Researcher: The target is beta-galactosidase from Gammaproteobacteria, possibly a single domain of it.

Target sequence: MRKKAELHEQYIDIQLLLNGEERILFGMAGTARQCEEFHHEDDYQLCSAIENEQAIILKPGMFAVFMPGEPHKPGCVVGEPSEIKKVVVKIKVDLMA

Starting minibinder: MKRLRPITLTLTDPDGKKKTYTIELVDDDDDFDDDDDFIRLLIAIAAAIVLARGGIILDISATIEDDSVTVEVTYLRNGKIETMTLTIPKLNQ

Predicted structure:
């Protein structure tokens, strides 16, 4: 496992898989560990570990929603690396209040 | 990674109040023109909005019309079952 987890504080991250398959590793808010400095301009933080890490495999037509503070590692391969098509949508949380 | 064009959404709250949002899509690769893919994206967006407001999603349905797509989310929030509607006009095609 070589990818770092990412999280956001001001945006909801929606990941919709359109073609291919993608494994996403993730955790509950507050489970990110060994985190680097937060990047305010792009609203993200990278972390080396997720406590109680979970996994989901997205198939075409499936989507995952990551709330602020929920660490996730998208782009993990299922079996052989292959072409995937996905859409990432970020929605600022204060717009939803 | 490239940013796609902004999408404008009209949200109808349970009390009938409407709000317009503009969101940005971020795509890895290609054009995103398939109608089924667009509808699934709208469902994902509607779900995310309800979750951000503290709702527990009970049902999501989509209705495709000539000029628009409407997604209706039924959810539990603050002990009540509510419905939120997201409407997006189709691009002129």
């Amino acid at each position: 496992m070589r990818k770092k987890a990412e999280l956001h504080e001001q945006y909801i991250d929606i990941q919709l898989l359109l073609n291919g398959e993608e494994r996403i590793l993730f955790g509950m808010a507050g489970t990110a560990r060994q985190c680097e400095e937060f990047h305010h301009e792009d609203d993200y933080q990278l972390c080396s570990a997720i406590e109680n890490e979970q996994a989901i495999i997205l198939k075409p037509g499936m989507f995952a929603v990551f709330m602020p503070g929920e660490p996730h590692k998208p782009g993990c391969v299922v079996g052989e690396p292959s072409e995937i098509k996905k859409v990432v949508v970020k929605i600022k949380v204060d717009l939803m209040a | 990674m490239k940013r796609l064009r902004p999408i404008t959404l009209t949200l109808t709250d349970p009390d009938g109040k409407k709000k317009t949002y503009t969101i940005e899509l971020v795509d890895d690769d290609d054009d995103f023109d398939d109608d089924d893919d667009f509808i699934r994206l709208l469902i994902a967006i509607a779900a995310a909005i309800v979750l951000a407001r503290g709702g527990i999603i009970l049902d999501i349905s989509a209705t495709i019309e000539d000029d628009s797509v409407t997604v209706e989310v039924t959810y539990l929030r603050n002990g009540k079952i509510e419905t939120m509607t997201l409407t997006i006009p189709k691009l002129n095609q």

Modeller: Every structure here, and every gain, loss or tie, is computed rather than measured.

Researcher: What does E24L/F32H do to the binder?

Modeller: It scores far below the starting design, our parent. Binder F32, in a loop, rests against target L18 and V87, while E24, on the second strand, only grazes V88, V89 and K90. The variant cannot be placed reliably on the target. Histidine may be too polar for that greasy patch, though either change could be responsible.

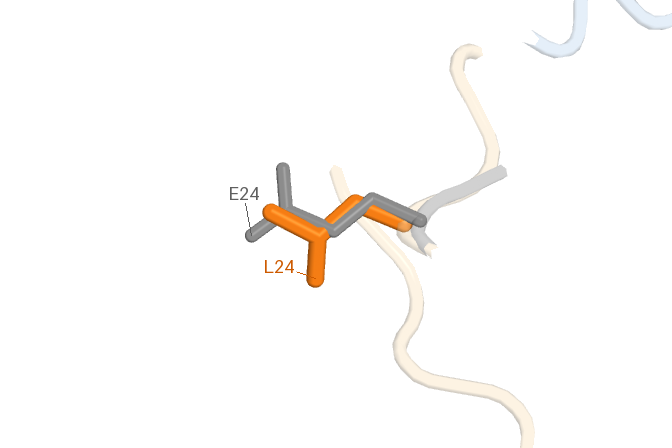
E24L, with no target residue near enough to draw; close-ups show old side chains in gray, new ones in orange and target residues in blue. These views use one predicted model apiece and draw its polar contacts as dashes; the description keeps to bonds found in a majority of the models.

Researcher: And K19Y/F32Y?

Modeller: This is a much poorer predicted binder, with no dependable placement. Binder K19 only brushes target A97, so suspicion falls more on position 32, where tyrosine would bring a hydroxyl toward the target's nonpolar L18 and V87.

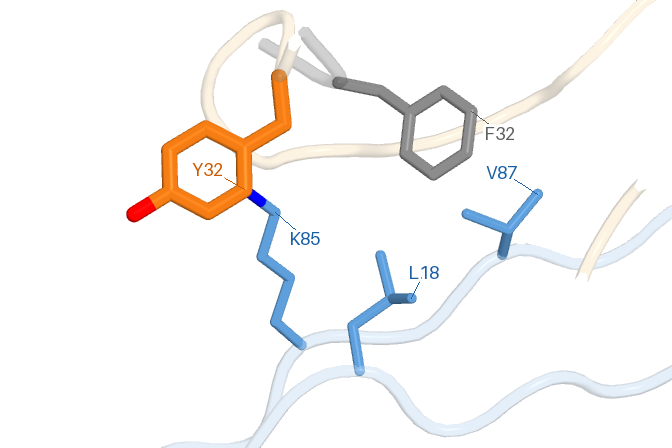
F32Y, laid onto the parent's pose, with target L18, K85 and V87.

Researcher: How about R40M/A52R, in the binder's first helix?

Modeller: It scores about level with the parent, which stays. R40 lies against target L16 and G61, whereas methionine meets L16 and L18. Arginine at 52 keeps alanine's contacts with target I12 and M96, perhaps through its hydrocarbon stem. Elsewhere, gains at target V87 and I91 come with losses, including binder L41's contact with L16.

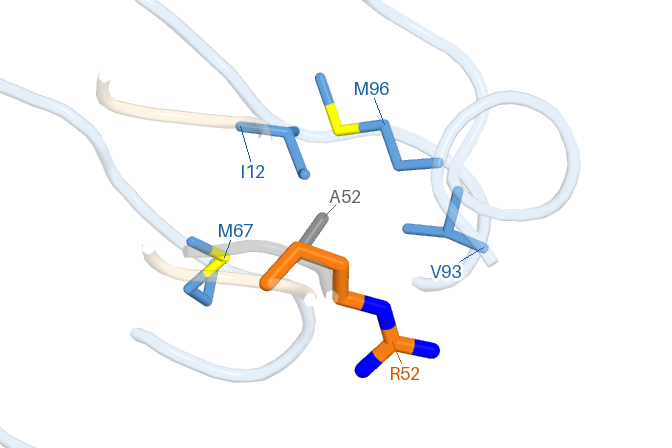
A52R with target I12, M67, V93 and M96.

Researcher: What happens with V26I/A44F/L51K?

Modeller: The trio is predicted to weaken binding sharply, and the complex becomes uncertain. In the parent, V26 pairs backbone to backbone with target V88, while A44 and L51 on the helix touch target F63 and V65. A ring replacing a snug methyl could push the helix away, but the changes cannot be separated here.

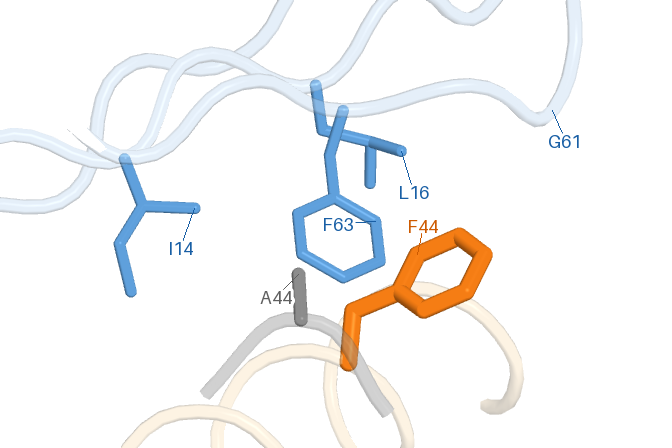
A44F with target I14, L16, G61 and F63.

Researcher: Next is D37R/L41W.

Modeller: That falls far below the parent. Binder D37 and L41, a helical turn apart, lie against target L18 and L16 respectively. Both replacements are bigger, and one reverses a charge. Crowding is plausible, although there is no trustworthy model of the complex to show it.

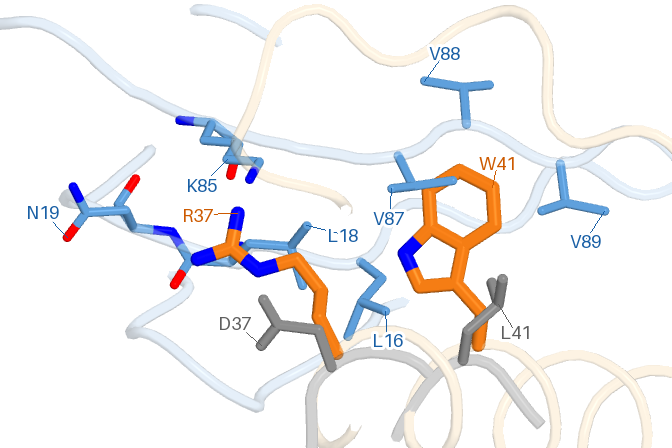
D37R/L41W, laid onto the parent's pose, with target residues including L16, L18, V87 and V89.

Researcher: What about I23M/A44Y?

Modeller: Predicted binding weakens greatly, and the binder finds no clear position. Its I23 only skims target V89 and I91, while A44 sits against F63. Another ring at 44 has accompanied a steep drop, suggesting there is little room there.

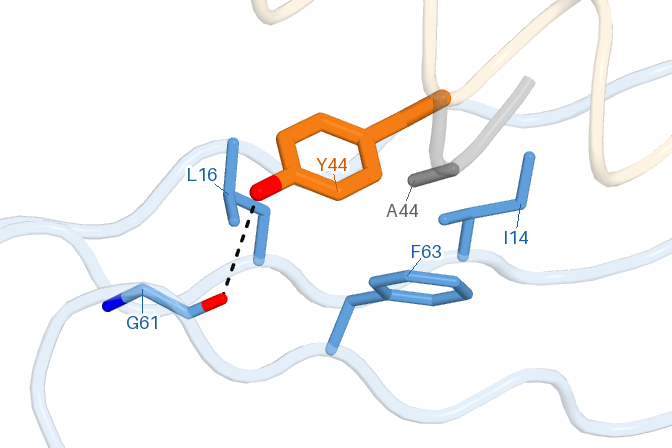
A44Y with target I14, L16, G61 and F63.

Researcher: Does D27N/D37N matter?

Modeller: It leaves predicted binding essentially unchanged, so the parent stays. Binder position 27 loses its faint touch on target K86 and V87, and N37 meets L18 just as aspartate does. Binder Y21 slips off M96. Neither negative charge appears essential.

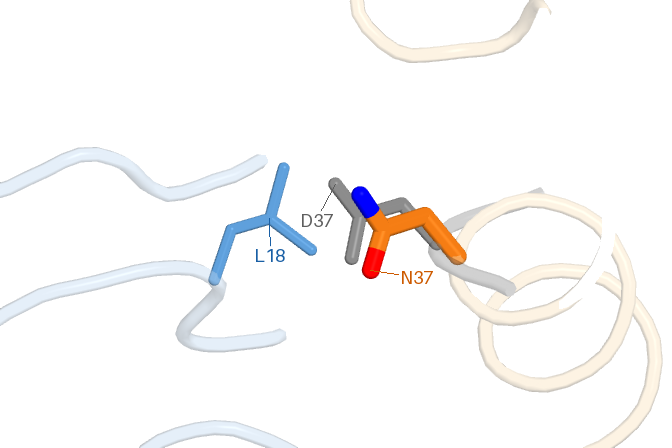
D37N with target L18.

Researcher: And A52N/R53D?

Modeller: The pair scores below the parent, with no reliable placement. Binder A52 nestles against target I12 and M96, and R53 hydrogen-bonds to the backbone of M96. An aspartate side chain cannot normally donate that bond, and asparagine may suit the nonpolar neighbours less than alanine or arginine's long stem.

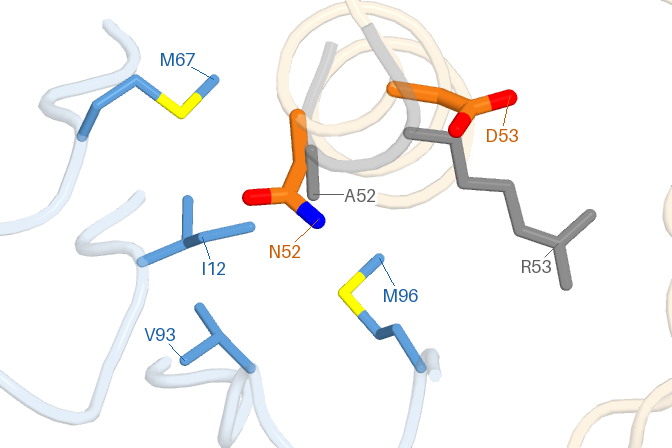
A52N/R53D with target I12, M67, V93 and M96.

Researcher: How does Y21F/D37L fare?

Modeller: It roughly ties with the parent and is not kept. Binder Y21 touches target L95 and M96 and hydrogen-bonds to the L95 backbone; phenylalanine, lacking the hydroxyl, retains only the nonpolar contact with L95. L37 still meets target L18, while binder L51 leaves V65. The hydrogen bond may be dispensable, or leucine may offset its loss.

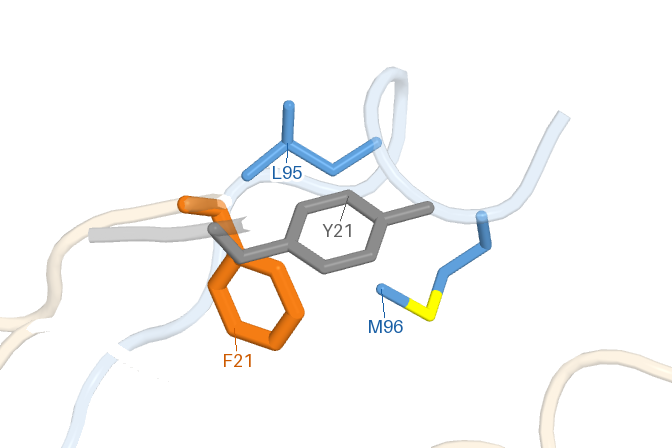
Y21F with target L95 and M96.

Researcher: What of E24D/V26I/D27Y, all on the second strand?

Modeller: This is a far better predicted binder and becomes the parent. Where E24 merely grazed the target, D24 makes a backbone-to-backbone hydrogen bond with K90. I26 keeps the pairing and side-chain contact with target V88, and Y27 settles against V87, which aspartate hardly reached.

Nearby, binder D30 gains a backbone hydrogen bond to target K85, and D33 a salt bridge with it. Binder I45 reaches V89, though Y21 loses M96. The strand seems to lie more fully along the target's, but no single change can take the credit.

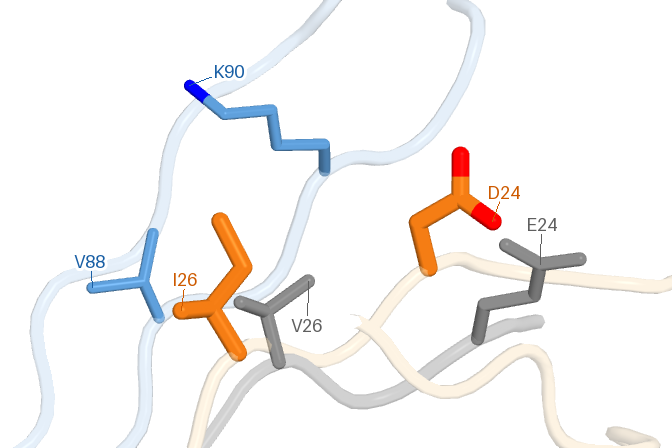
E24D/V26I with target V88 and K90.

Researcher: On that parent, what does F32M/A44K/L51R do?

Modeller: It scores far lower, and no convincing complex emerges. Methionine removes the ring lying on target L18 and V87, and lysine puts a long, charged chain against target F63. Either seems a likelier cause than the change at binder L51, which now only brushes V65 and M67.

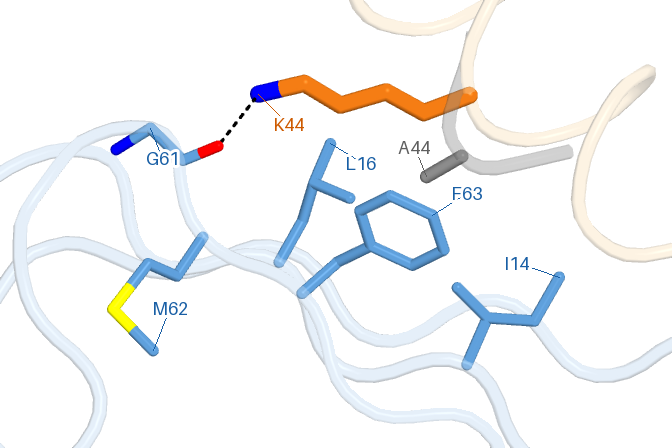
A44K with target I14, L16, G61, M62 and F63.

Researcher: And D24I/L25I?

Modeller: Together they are predicted to weaken binding a great deal. Position 24 keeps its backbone bond with target K90, and 25 still touches V89. The losses lie in the binder's loop: D30 and D33 give up their links to K85, and F32 leaves L18. The local contacts do not explain why.

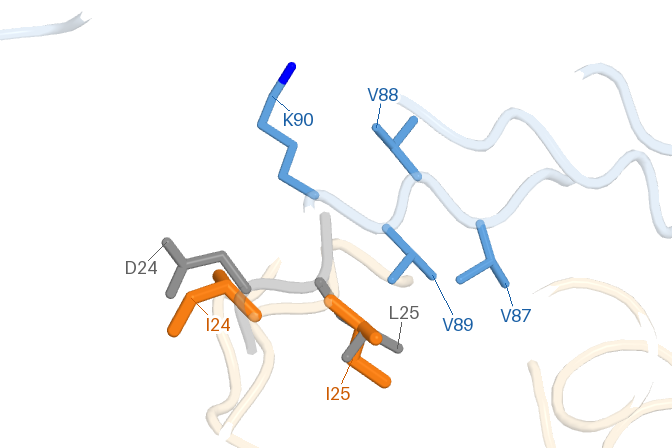
D24I/L25I with target V87, V88, V89 and K90.

Researcher: What comes of R40L/L51K?

Modeller: It scores above the parent and replaces it. R40 touches target L16 in that parent; leucine covers both L16 and G61, offering a nonpolar surface without a charge. K51 rests on target M67, which leucine scarcely reached, perhaps using its stem while the charged tip stays in water. Binder I43 gains F63, and I45 loses V89.

Both V26I and L51K now belong to the parent, which points to A44F as the likely trouble in the fourth round.

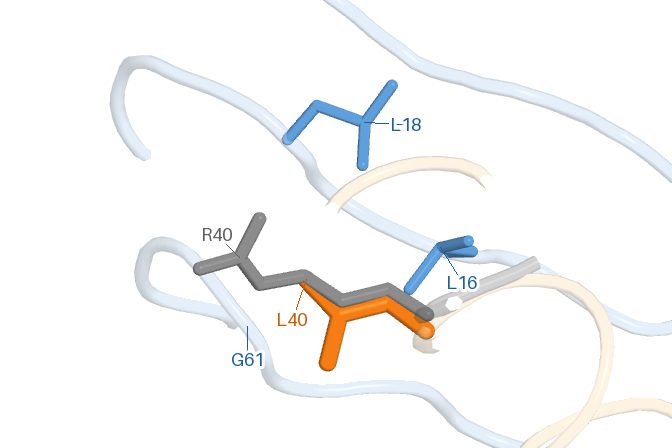
R40L with target L16, L18 and G61.

Researcher: How does Y21V/L40F compare?

Modeller: It is a poorer predicted binder. F40 spreads beyond target L16 and G61 to L18, M62 and F63, but V21 hardly reaches L95, where tyrosine lay against both L95 and M96. Despite some gains elsewhere, binder F32 and D37 lose L18, and L25 loses V87. The new ring may displace its neighbours, or valine may simply be too short.

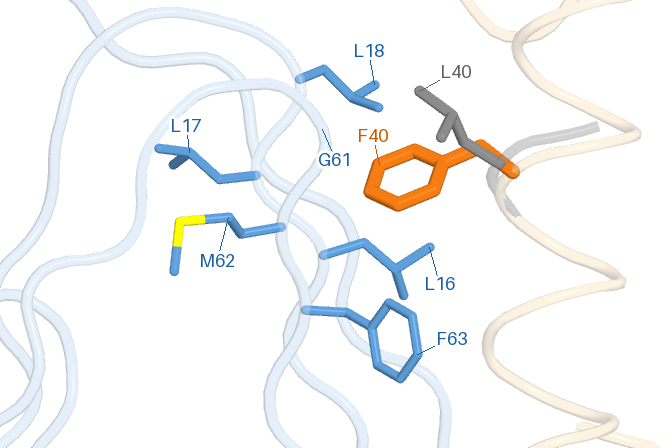
L40F with target L16, L17, L18, G61, M62 and F63.

Researcher: What about Y21F/A44K/I45K?

Modeller: That lands far below the parent, without a credible binding position. Y21F, facing target L95, has already appeared in a neutral round. The lysines are more suspect: they replace binder contacts with target F63 and I91, and burying charges against such residues is usually costly.

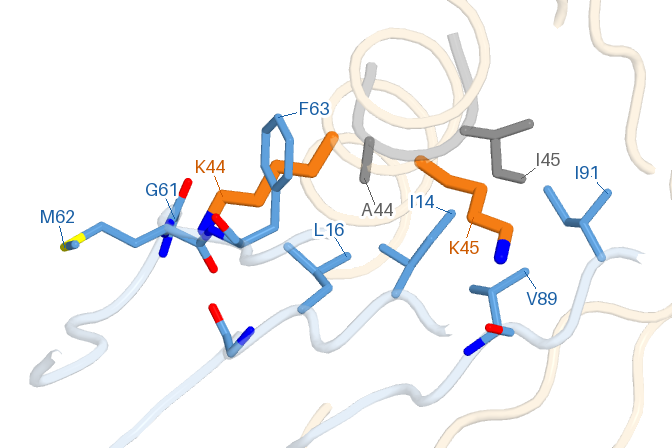
A44K/I45K, laid onto the parent's pose, with target residues including L16, F63, V89 and I91.

Researcher: And F32W/A44F/R53N?

Modeller: Predicted binding drops steeply, and the placement is again unreliable. Tryptophan enlarges the ring facing target L18 and V87, phenylalanine adds bulk against F63, and asparagine may be too short for arginine's bond to the M96 backbone. Any of these could contribute.

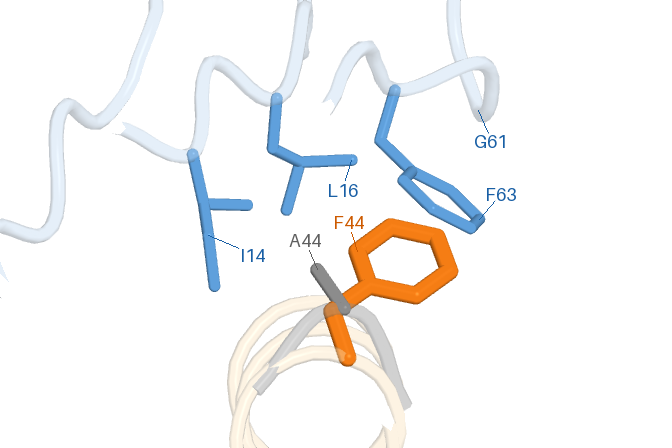
A44F with target I14, L16, G61 and F63.

Researcher: What is the effect of L25F/I26V/Y27N?

Modeller: It makes a much poorer predicted binder. F25 keeps leucine's contact with target V87 but loses V89. V26 retains the backbone pairing with V88 without isoleucine's side-chain contact, and N27 only brushes K86 instead of lying on V87. Binder I23 also leaves I91, and D30 and D31 leave K85. Backbone pairing alone appears insufficient without well-fitting side chains.

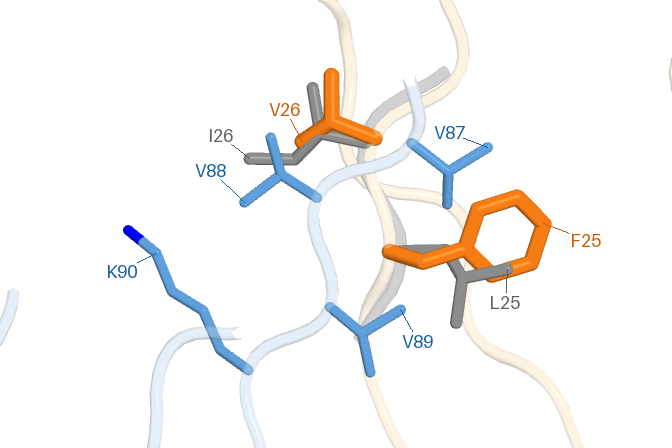
L25F/I26V with target V87, V88, V89 and K90.

Researcher: How about K2Q/L25I?

Modeller: The pair is predicted to strengthen binding and is carried forward. Binder K2 only grazes target K86, whereas glutamine hydrogen-bonds to its backbone and removes a positive charge near that lysine. I25 keeps V89 but gives up V87; its branched side chain generally suits a strand. Their shares are unknown, but this result makes D24I the likelier culprit in D24I/L25I, although the parents differ.

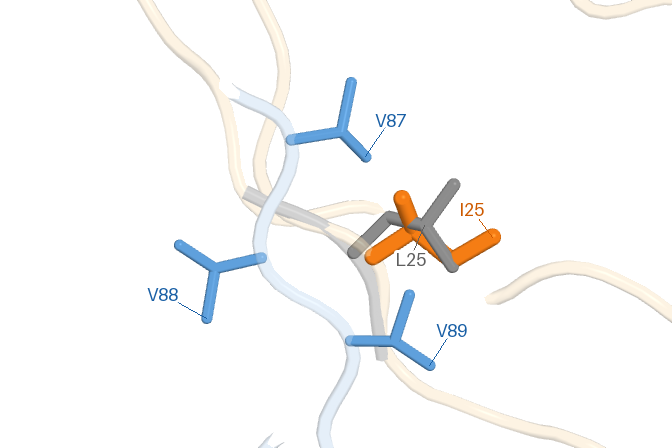
L25I with target V87, V88 and V89.

Researcher: Which design comes out best overall?

Modeller: That last one, carrying K2Q/E24D/L25I/V26I/D27Y/R40L/L51K. It scores far above the start, and its interface is predicted with confidence.

Final sequence: MQRLRPITLTLTDPDGKKKTYTIDIIYDDDDFDDDDDFILLLIAIAAAIVKARGGIILDISATIEDDSVTVEVTYLRNGKIETMTLTIPKLNQ

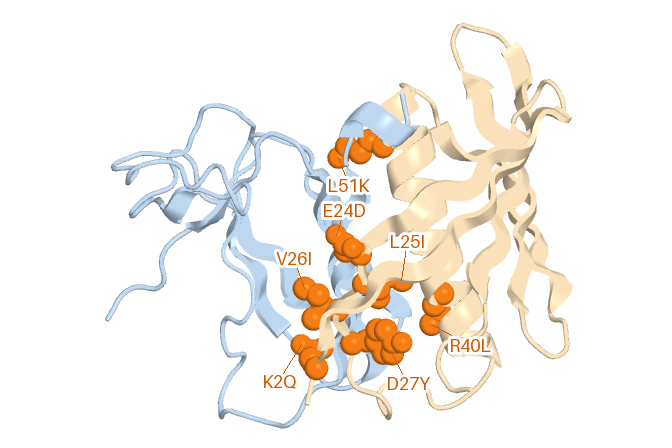
The final complex, with the target in pale blue, the binder in pale orange and side chains that differ from the start as orange spheres.

Researcher: So what does this target want from a binder?

Modeller: The predictions favor a strand paired with the target's V88 and K90 backbone, using binder D24 and I26, with isoleucines at 23 and 25 and tyrosine at 27 covering target I91, V89 and V87. Polar partners suit the end of that target strand: binder D30 and D33 for K85, and Q2 for K86.

They also favor a largely nonpolar helix face: binder L40 and L41 on target L16, I43 and small alanines at 44 and 47 around F63, A48 on I14 and V65, and I45 on V89. K51 can reach M67. Binder F32 covers target L18 and V87, while an aromatic ring at 21, I49 and the hydrogen-bonding R53 hold the L95 and M96 end. Position 37 tolerates aspartate, asparagine or leucine.

The predictions argue against bulk or charge at 44, replacing F32, tryptophan at 41, lysine at 45, isoleucine at 24 and short side chains at 53. Every round combines changes, so each of these preferences remains an inference.